# Antibody Fv substitutions against Xanthomonas filamentous hemagglutinin

The target is filamentous hemagglutinin from Xanthomonas.

Target sequence: MPTARFVQGVIAGADVGITAGNLLNQGRISGTGAVSLEARNDLLNQGQIQGRDVALVAGNNLVSEASM

Starting Fv, numbered sequentially along each chain: VH: EVQLVESGPALVKPTQTLTLTCSFSGFSLSTSNIHVSWIRQPPGKALEWLALILNGGGWYYITYSSSLKTRLTISKDTSKSQVVLTMTNMDPVDTATYYCARVRWTGRMSDSPLELWGRGTLVTVSS VL: QPVLTQPPSASGTPGQRVTISCSGSSSNIGRKYVSWYQQVPGTAPKLLIYGNSNRPSGVPDRFSGSKSATSASLAISGLQSEDEADYYCAAWDNSLTNTLVFGGGTKLTVL

None of these binders has been made or assayed, so every structure and binding effect is a prediction.

## Heavy Ser110 to Asp

Bearing heavy Ser110 to Asp, the binder is predicted to bind more strongly, and this mutant becomes the incumbent. The CDR-H3 serine hydrogen-bonds to target Asn61 through backbone and side chain. Aspartate keeps those bonds and also packs against Asn61, while light Lys32 gains a bond to the backbone of target Asn60. The new negative charge may help position that lysine.

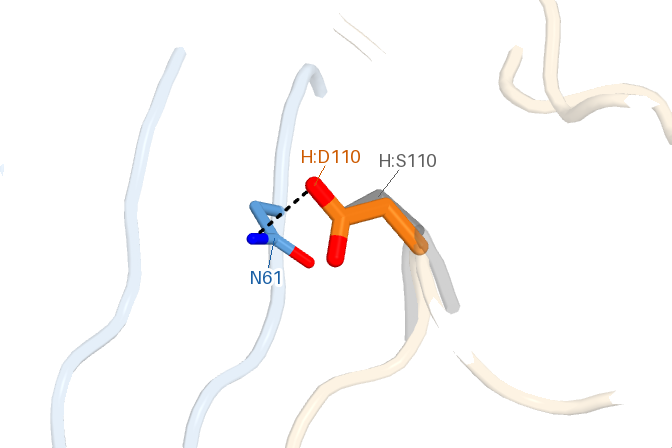
Heavy Ser110 to Asp beside target Asn61, with the old side chain gray, the new one orange and the target blue. These views use one predicted model apiece and draw its polar contacts as dashes; a bond that most other predictions lack is treated as absent in the text.

## Heavy Trp59 to His

The heavy Trp59 to His mutant is expected to bind less tightly than the incumbent. This CDR-H2 tryptophan lies against target Val54, Leu56, Leu62 and Met68. Histidine gives up Leu62 and Met68, instead touching target Ile49 and bonding to its backbone. The smaller, more polar ring probably covers this hydrophobic patch less well.

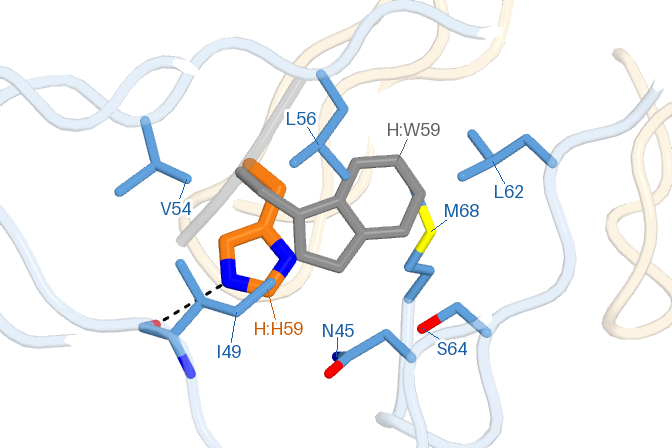
Heavy Trp59 to His among target Ile49, Val54, Leu56, Leu62 and Met68.

## Light Lys32 to Gln and Asn94 to Met

The binder takes light Lys32 to Gln and Asn94 to Met, and predicted binding is severely impaired. The original residues, in CDR-L1 and CDR-L3 respectively, hydrogen-bond to target Asn60. The mutant cannot be placed reliably on the target. Losing polar partners for Asn60 is a plausible cause, but the substitutions' effects cannot be separated.

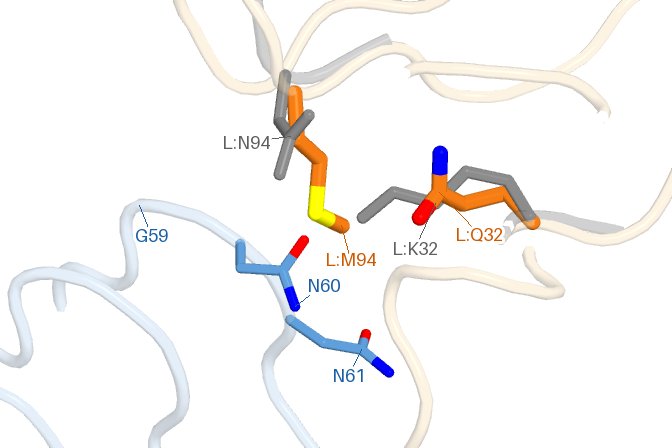
Light Lys32 to Gln and Asn94 to Met, overlaid on the earlier pose near target Gly59, Asn60 and Asn61.

## Heavy Gly58 to Glu and Tyr60 to Glu

With heavy Gly58 to Glu and Tyr60 to Glu, predicted binding moves sharply downward. In CDR-H2, Gly58 only grazes target Val54. Tyr60 pairs its backbone with target Val54 and Leu56, packs along Asp53, Val54 and Ala55, and hydrogen-bonds to Asp53. No dependable complex emerges, so repulsion between the glutamates and Asp53 remains a guess.

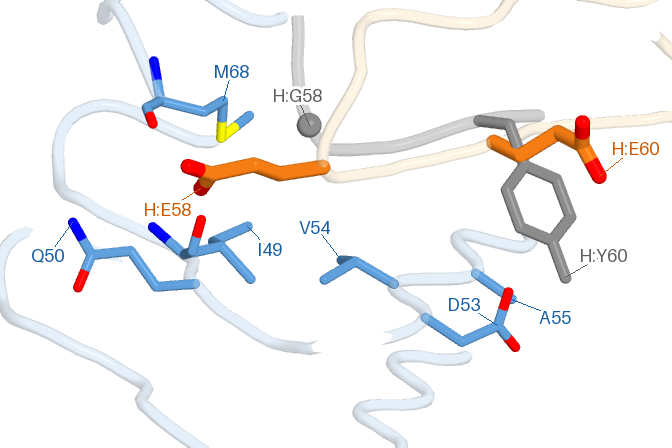
Heavy Gly58 to Glu and Tyr60 to Glu, overlaid on the earlier pose near target Asp53, Val54 and Ala55.

## Heavy Tyr60 to Phe

The sequence containing heavy Tyr60 to Phe is modelled as binding far more loosely. Phenylalanine preserves the backbone pairing and the packing against target Val54 and Ala55, but loses both bond and packing at Asp53. In this background, the hydroxyl appears to help anchor the ring.

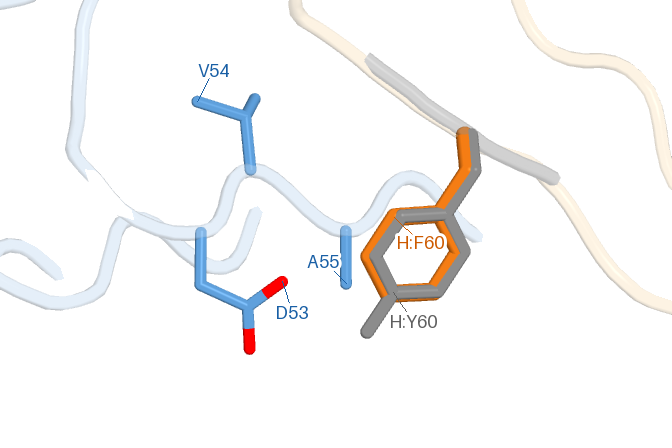
Heavy Tyr60 to Phe beside target Asp53, Val54 and Ala55.

## Light Asn98 to Asp

For this binder, light Asn98 to Asp greatly hinders predicted binding. The CDR-L3 asparagine hydrogen-bonds to the backbone of target Asn60, whereas the mutant's placement is uncertain. Aspartate has nearly the same shape, which points to its charge or its lack of a side-chain hydrogen-bond donor.

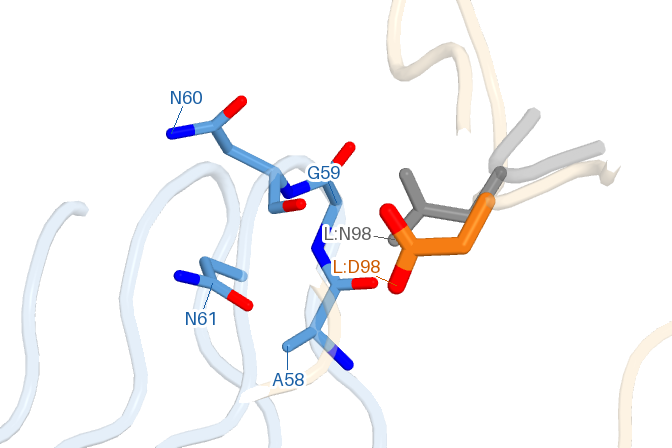
Light Asn98 to Asp, overlaid on the earlier pose near target Gly59 and Asn60.

## Light Asn98 to Arg

Bearing light Asn98 to Arg, the binder is predicted to bind much less strongly. No trustworthy pose shows what replaces the bond to target Asn60. Arginine can donate hydrogen bonds, but its length or charge may be hard to accommodate against this loop.

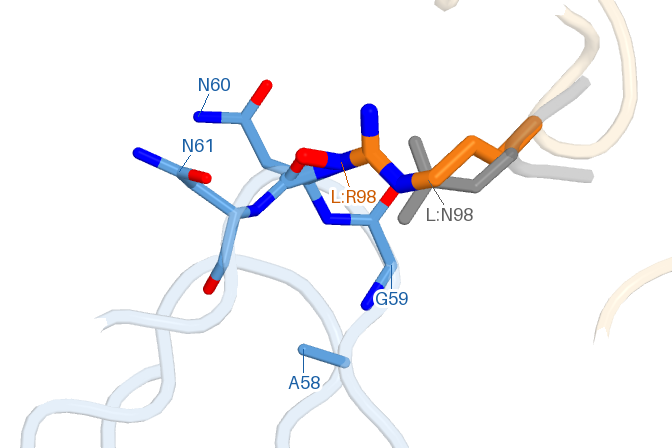
Light Asn98 to Arg near target Ala58, Gly59, Asn60 and Asn61.

## Heavy Gly56 to Pro and Tyr61 to Lys

The mutant with heavy Gly56 to Pro and Tyr61 to Lys is expected to bind far less tightly than the incumbent. Gly56 brushes target Met68, and Tyr61 rests on target Val57 and Leu62. The new contacts cannot be assigned with confidence. Proline could distort CDR-H2, lysine could suit the hydrophobic surface poorly, or both.

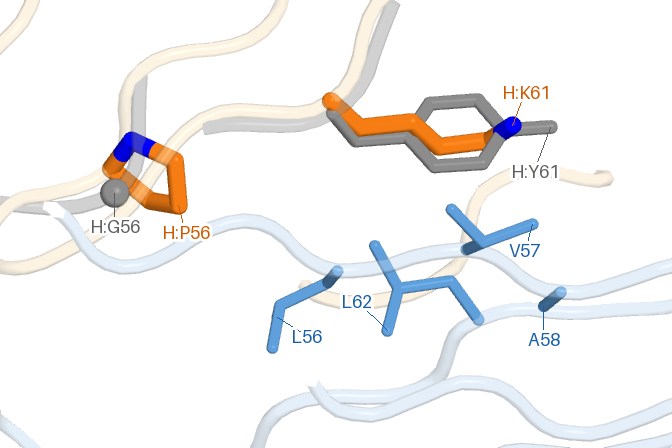
Heavy Gly56 to Pro and Tyr61 to Lys, overlaid on the earlier pose near target Val57 and Leu62.

## Light Asn98 to Ser

The binder takes light Asn98 to Ser, and predicted binding is impaired. Serine retains the bond to the backbone of target Asn60 and adds a backbone bond with target Gly59, so the contacts do not explain the decline. It costs less than aspartate or arginine, suggesting a preference for neutral polar residues.

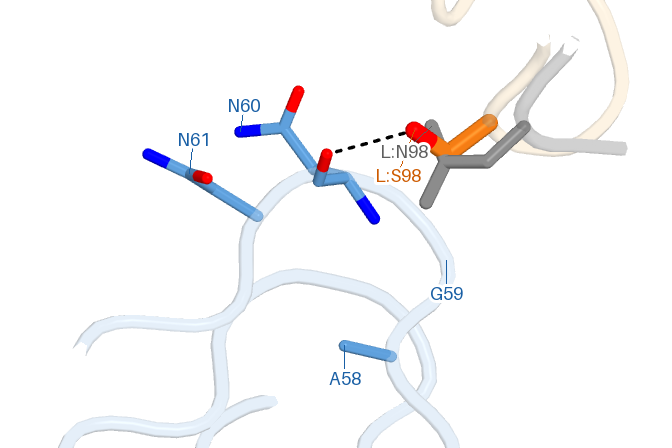
Light Asn98 to Ser near target Gly59 and Asn60.

## Heavy Gly58 to Val and Tyr60 to His

With heavy Gly58 to Val and Tyr60 to His, predicted binding moves upward, and both join Asp110 in the new incumbent. Val58 turns a glancing contact with target Val54 into a backbone hydrogen bond. His60 keeps its backbone pairing and touches target Ala55, but loses Asp53 and the packing against Val54. Heavy Trp59 also leaves target Leu62.

Extended strand pairing may outweigh these losses, though neither substitution can be credited alone. Contact with Asp53 is evidently dispensable here, so its loss may be only part of why Phe60 fares poorly.

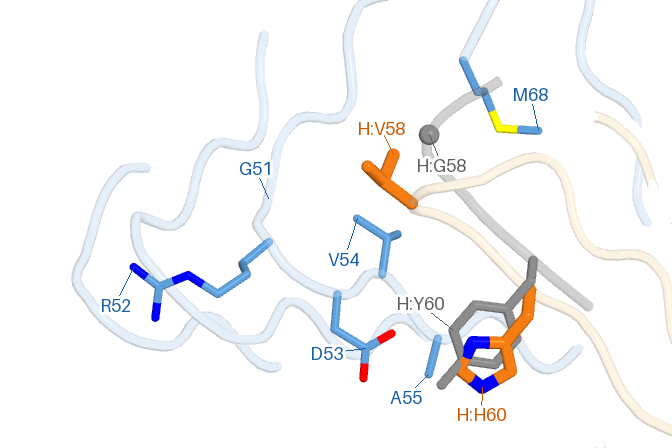
Heavy Gly58 to Val and Tyr60 to His beside target Asp53, Val54 and Ala55.

## Heavy Gly107 to Leu

The sequence containing heavy Gly107 to Leu is computed to bind far more loosely than the new incumbent. Either residue makes a backbone bond with target Ser64, leaving the loss unexplained by contacts. CDR-H3 may need a conformation that glycine adopts more easily.

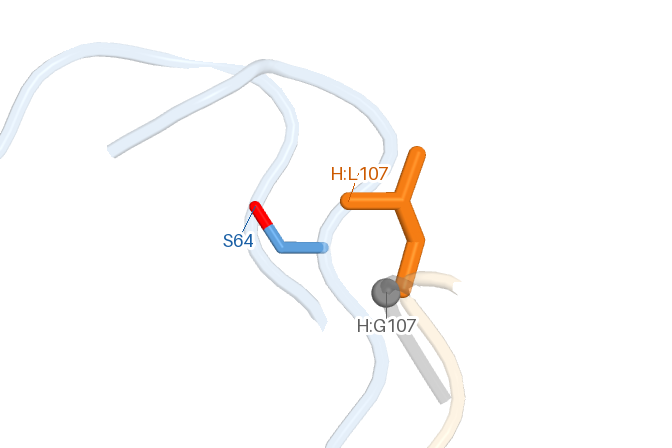
Heavy Gly107 to Leu beside target Ser64.

## Light Lys32 to Ala

For this binder, light Lys32 to Ala strongly hinders predicted binding. Lysine bonds to the side chain and backbone of target Asn60, while alanine makes no lasting contact. Light Asn98 also stops packing against target Gly59. A methyl group is presumably too short and nonpolar to hold this loop.

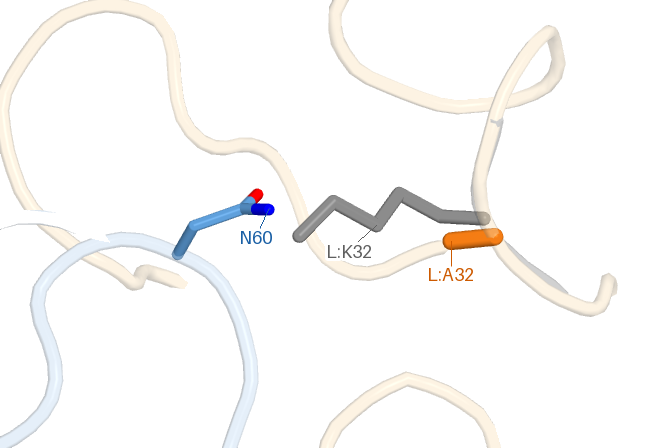
Light Lys32 to Ala beside target Asn60.

## Heavy Val58 to Leu and Asp110 to Leu

Bearing heavy Val58 to Leu and Asp110 to Leu, the binder is predicted to bind much less strongly. Leu58 keeps the backbone bond with target Val54. Leu110 packs against target Asn60 and Asn61 but lacks aspartate's side-chain bond. Light Lys32 loses its bonds to Asn60, and light Asn94 its packing there. Disruption of this polar network is a likely contributor.

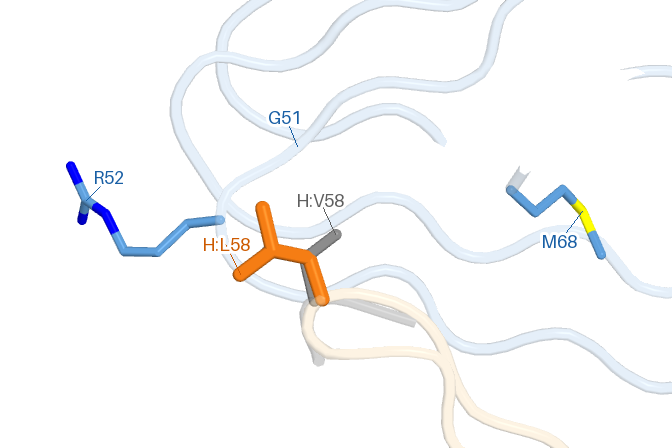
Heavy Val58 to Leu near target Gly51, Arg52 and Met68.

## Heavy Val58 to Leu and Asp110 to Ser

The mutant with heavy Val58 to Leu and Asp110 to Ser is expected to bind far less tightly than the incumbent. Restoring serine removes the packing against target Asn61 and light Lys32's bond to the target Asn60 backbone. Leu58 still bonds to target Val54, but the drop exceeds the earlier gain from aspartate, so leucine may carry its own cost.

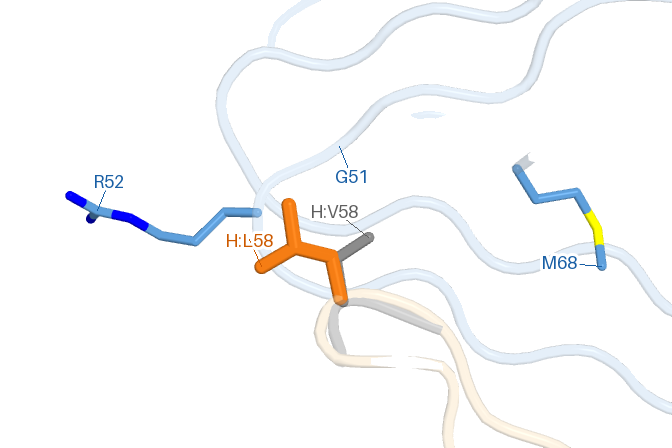
Heavy Val58 to Leu with target Gly51, Arg52 and Met68.

## Heavy Tyr61 to Ala and Asp110 to Thr

The binder takes heavy Tyr61 to Ala and Asp110 to Thr, and a large predicted impairment follows. In the incumbent, Tyr61 covers target Val57, Ala58 and Leu62 and bonds to the Ala58 backbone; alanine touches only Leu56. Thr110 preserves the contacts with target Asn61, and light Asn98 gains a backbone bond with target Gly59, but light Lys32 again releases the Asn60 backbone. The missing ring and the missing charge could each matter.

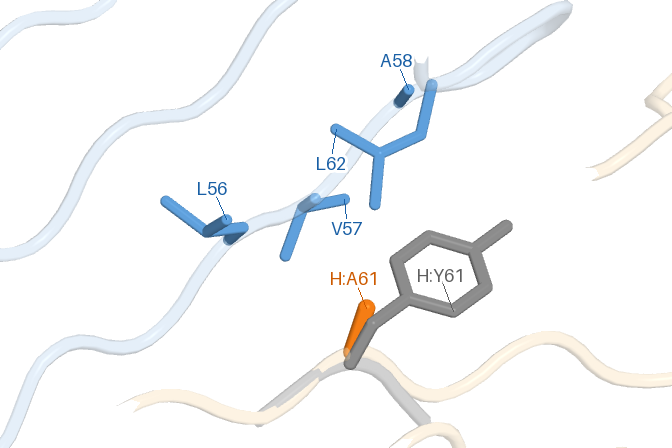
Heavy Tyr61 to Ala among target Leu56, Val57, Ala58 and Leu62.

## Heavy His60 to Ser and Arg108 to Tyr

With heavy His60 to Ser and Arg108 to Tyr, predicted binding falls steeply. His60 pairs with the target strand and lies over its Ala55, while Arg108 in CDR-H3 leans on target Val63. Serine may offer too little surface, but without a reliable pose the cause stays open.

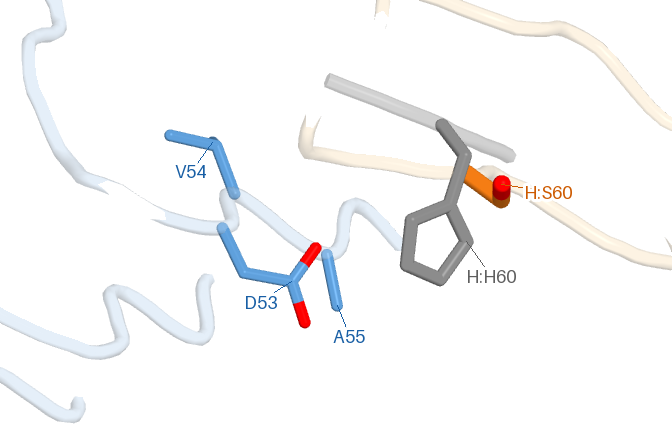
Heavy His60 to Ser, overlaid on the earlier pose beside target Asp53, Val54 and Ala55.

## Heavy Met109 to Leu and Asp110 to Tyr

The sequence containing heavy Met109 to Leu and Asp110 to Tyr is modelled as binding far more loosely. Leu109 keeps methionine's backbone pairing and packing with target Leu62, but neither position now hydrogen-bonds to target Asn61. Tyr110 packs against Asn60 and Asn61 and bonds to the Asn60 backbone, which light Lys32 releases. Heavy Tyr61 also loses target Ala58. The bulky ring may crowd the site, though its effect is not isolated.

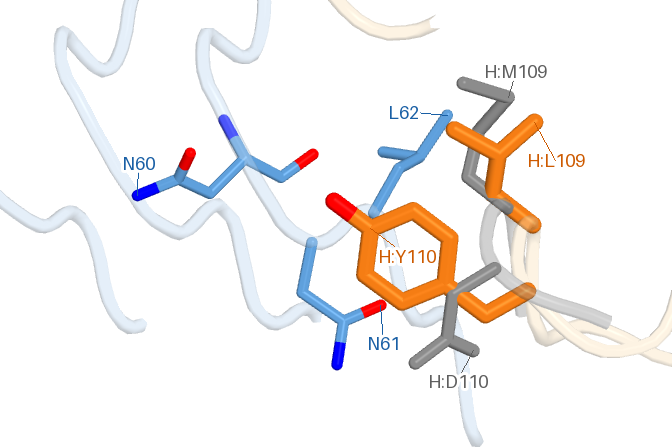
Heavy Met109 to Leu and Asp110 to Tyr beside target Asn60, Asn61 and Leu62.

## The resulting design and what the target favors

The best design carries heavy Gly58 to Val, Tyr60 to His and Ser110 to Asp. It is predicted to bind far better than the starting Fv, with a confidently modelled interface.

Final sequence: VH: EVQLVESGPALVKPTQTLTLTCSFSGFSLSTSNIHVSWIRQPPGKALEWLALILNGGVWHYITYSSSLKTRLTISKDTSKSQVVLTMTNMDPVDTATYYCARVRWTGRMDDSPLELWGRGTLVTVSS VL: QPVLTQPPSASGTPGQRVTISCSGSSSNIGRKYVSWYQQVPGTAPKLLIYGNSNRPSGVPDRFSGSKSATSASLAISGLQSEDEADYYCAAWDNSLTNTLVFGGGTKLTVL

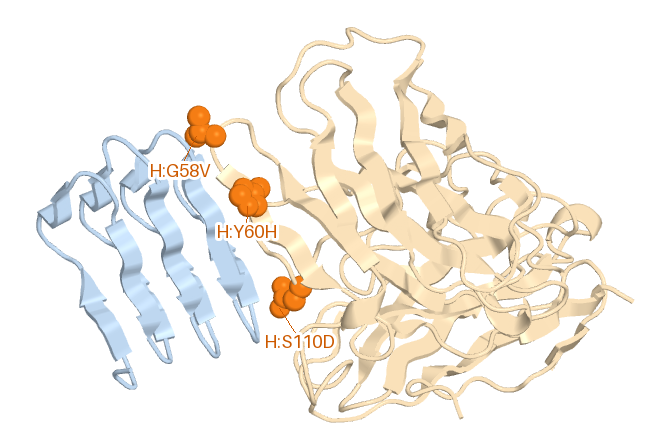
The whole final complex, target pale blue and binder pale orange, with side chains that differ from the start as orange spheres.

The predictions favor backbone pairing with the target's strands: heavy Val58 and His60 against target Val54, His60 also against Leu56, and heavy Gly107 and Met109 against target Ser64 and Leu62. Val58 and His60 are best kept together. Large aromatics at heavy 59 and 61 appear to suit the adjoining hydrophobic surface, where heavy Trp105 and Arg108 also pack.

Around target Asn60 and Asn61, the predictions favor a polar network of heavy Asp110 and light Lys32, Asn94 and Asn98. Every mutant replacing Asp110 loses the lysine's bond to the Asn60 backbone, although each carries another substitution too.

They disfavor shortening light Lys32, placing charge at light 98, and putting histidine at heavy 59, phenylalanine at heavy 60 or leucine at heavy 107. Paired substitutions also counsel caution with acidic residues near target Asp53 and with leucine at heavy 58.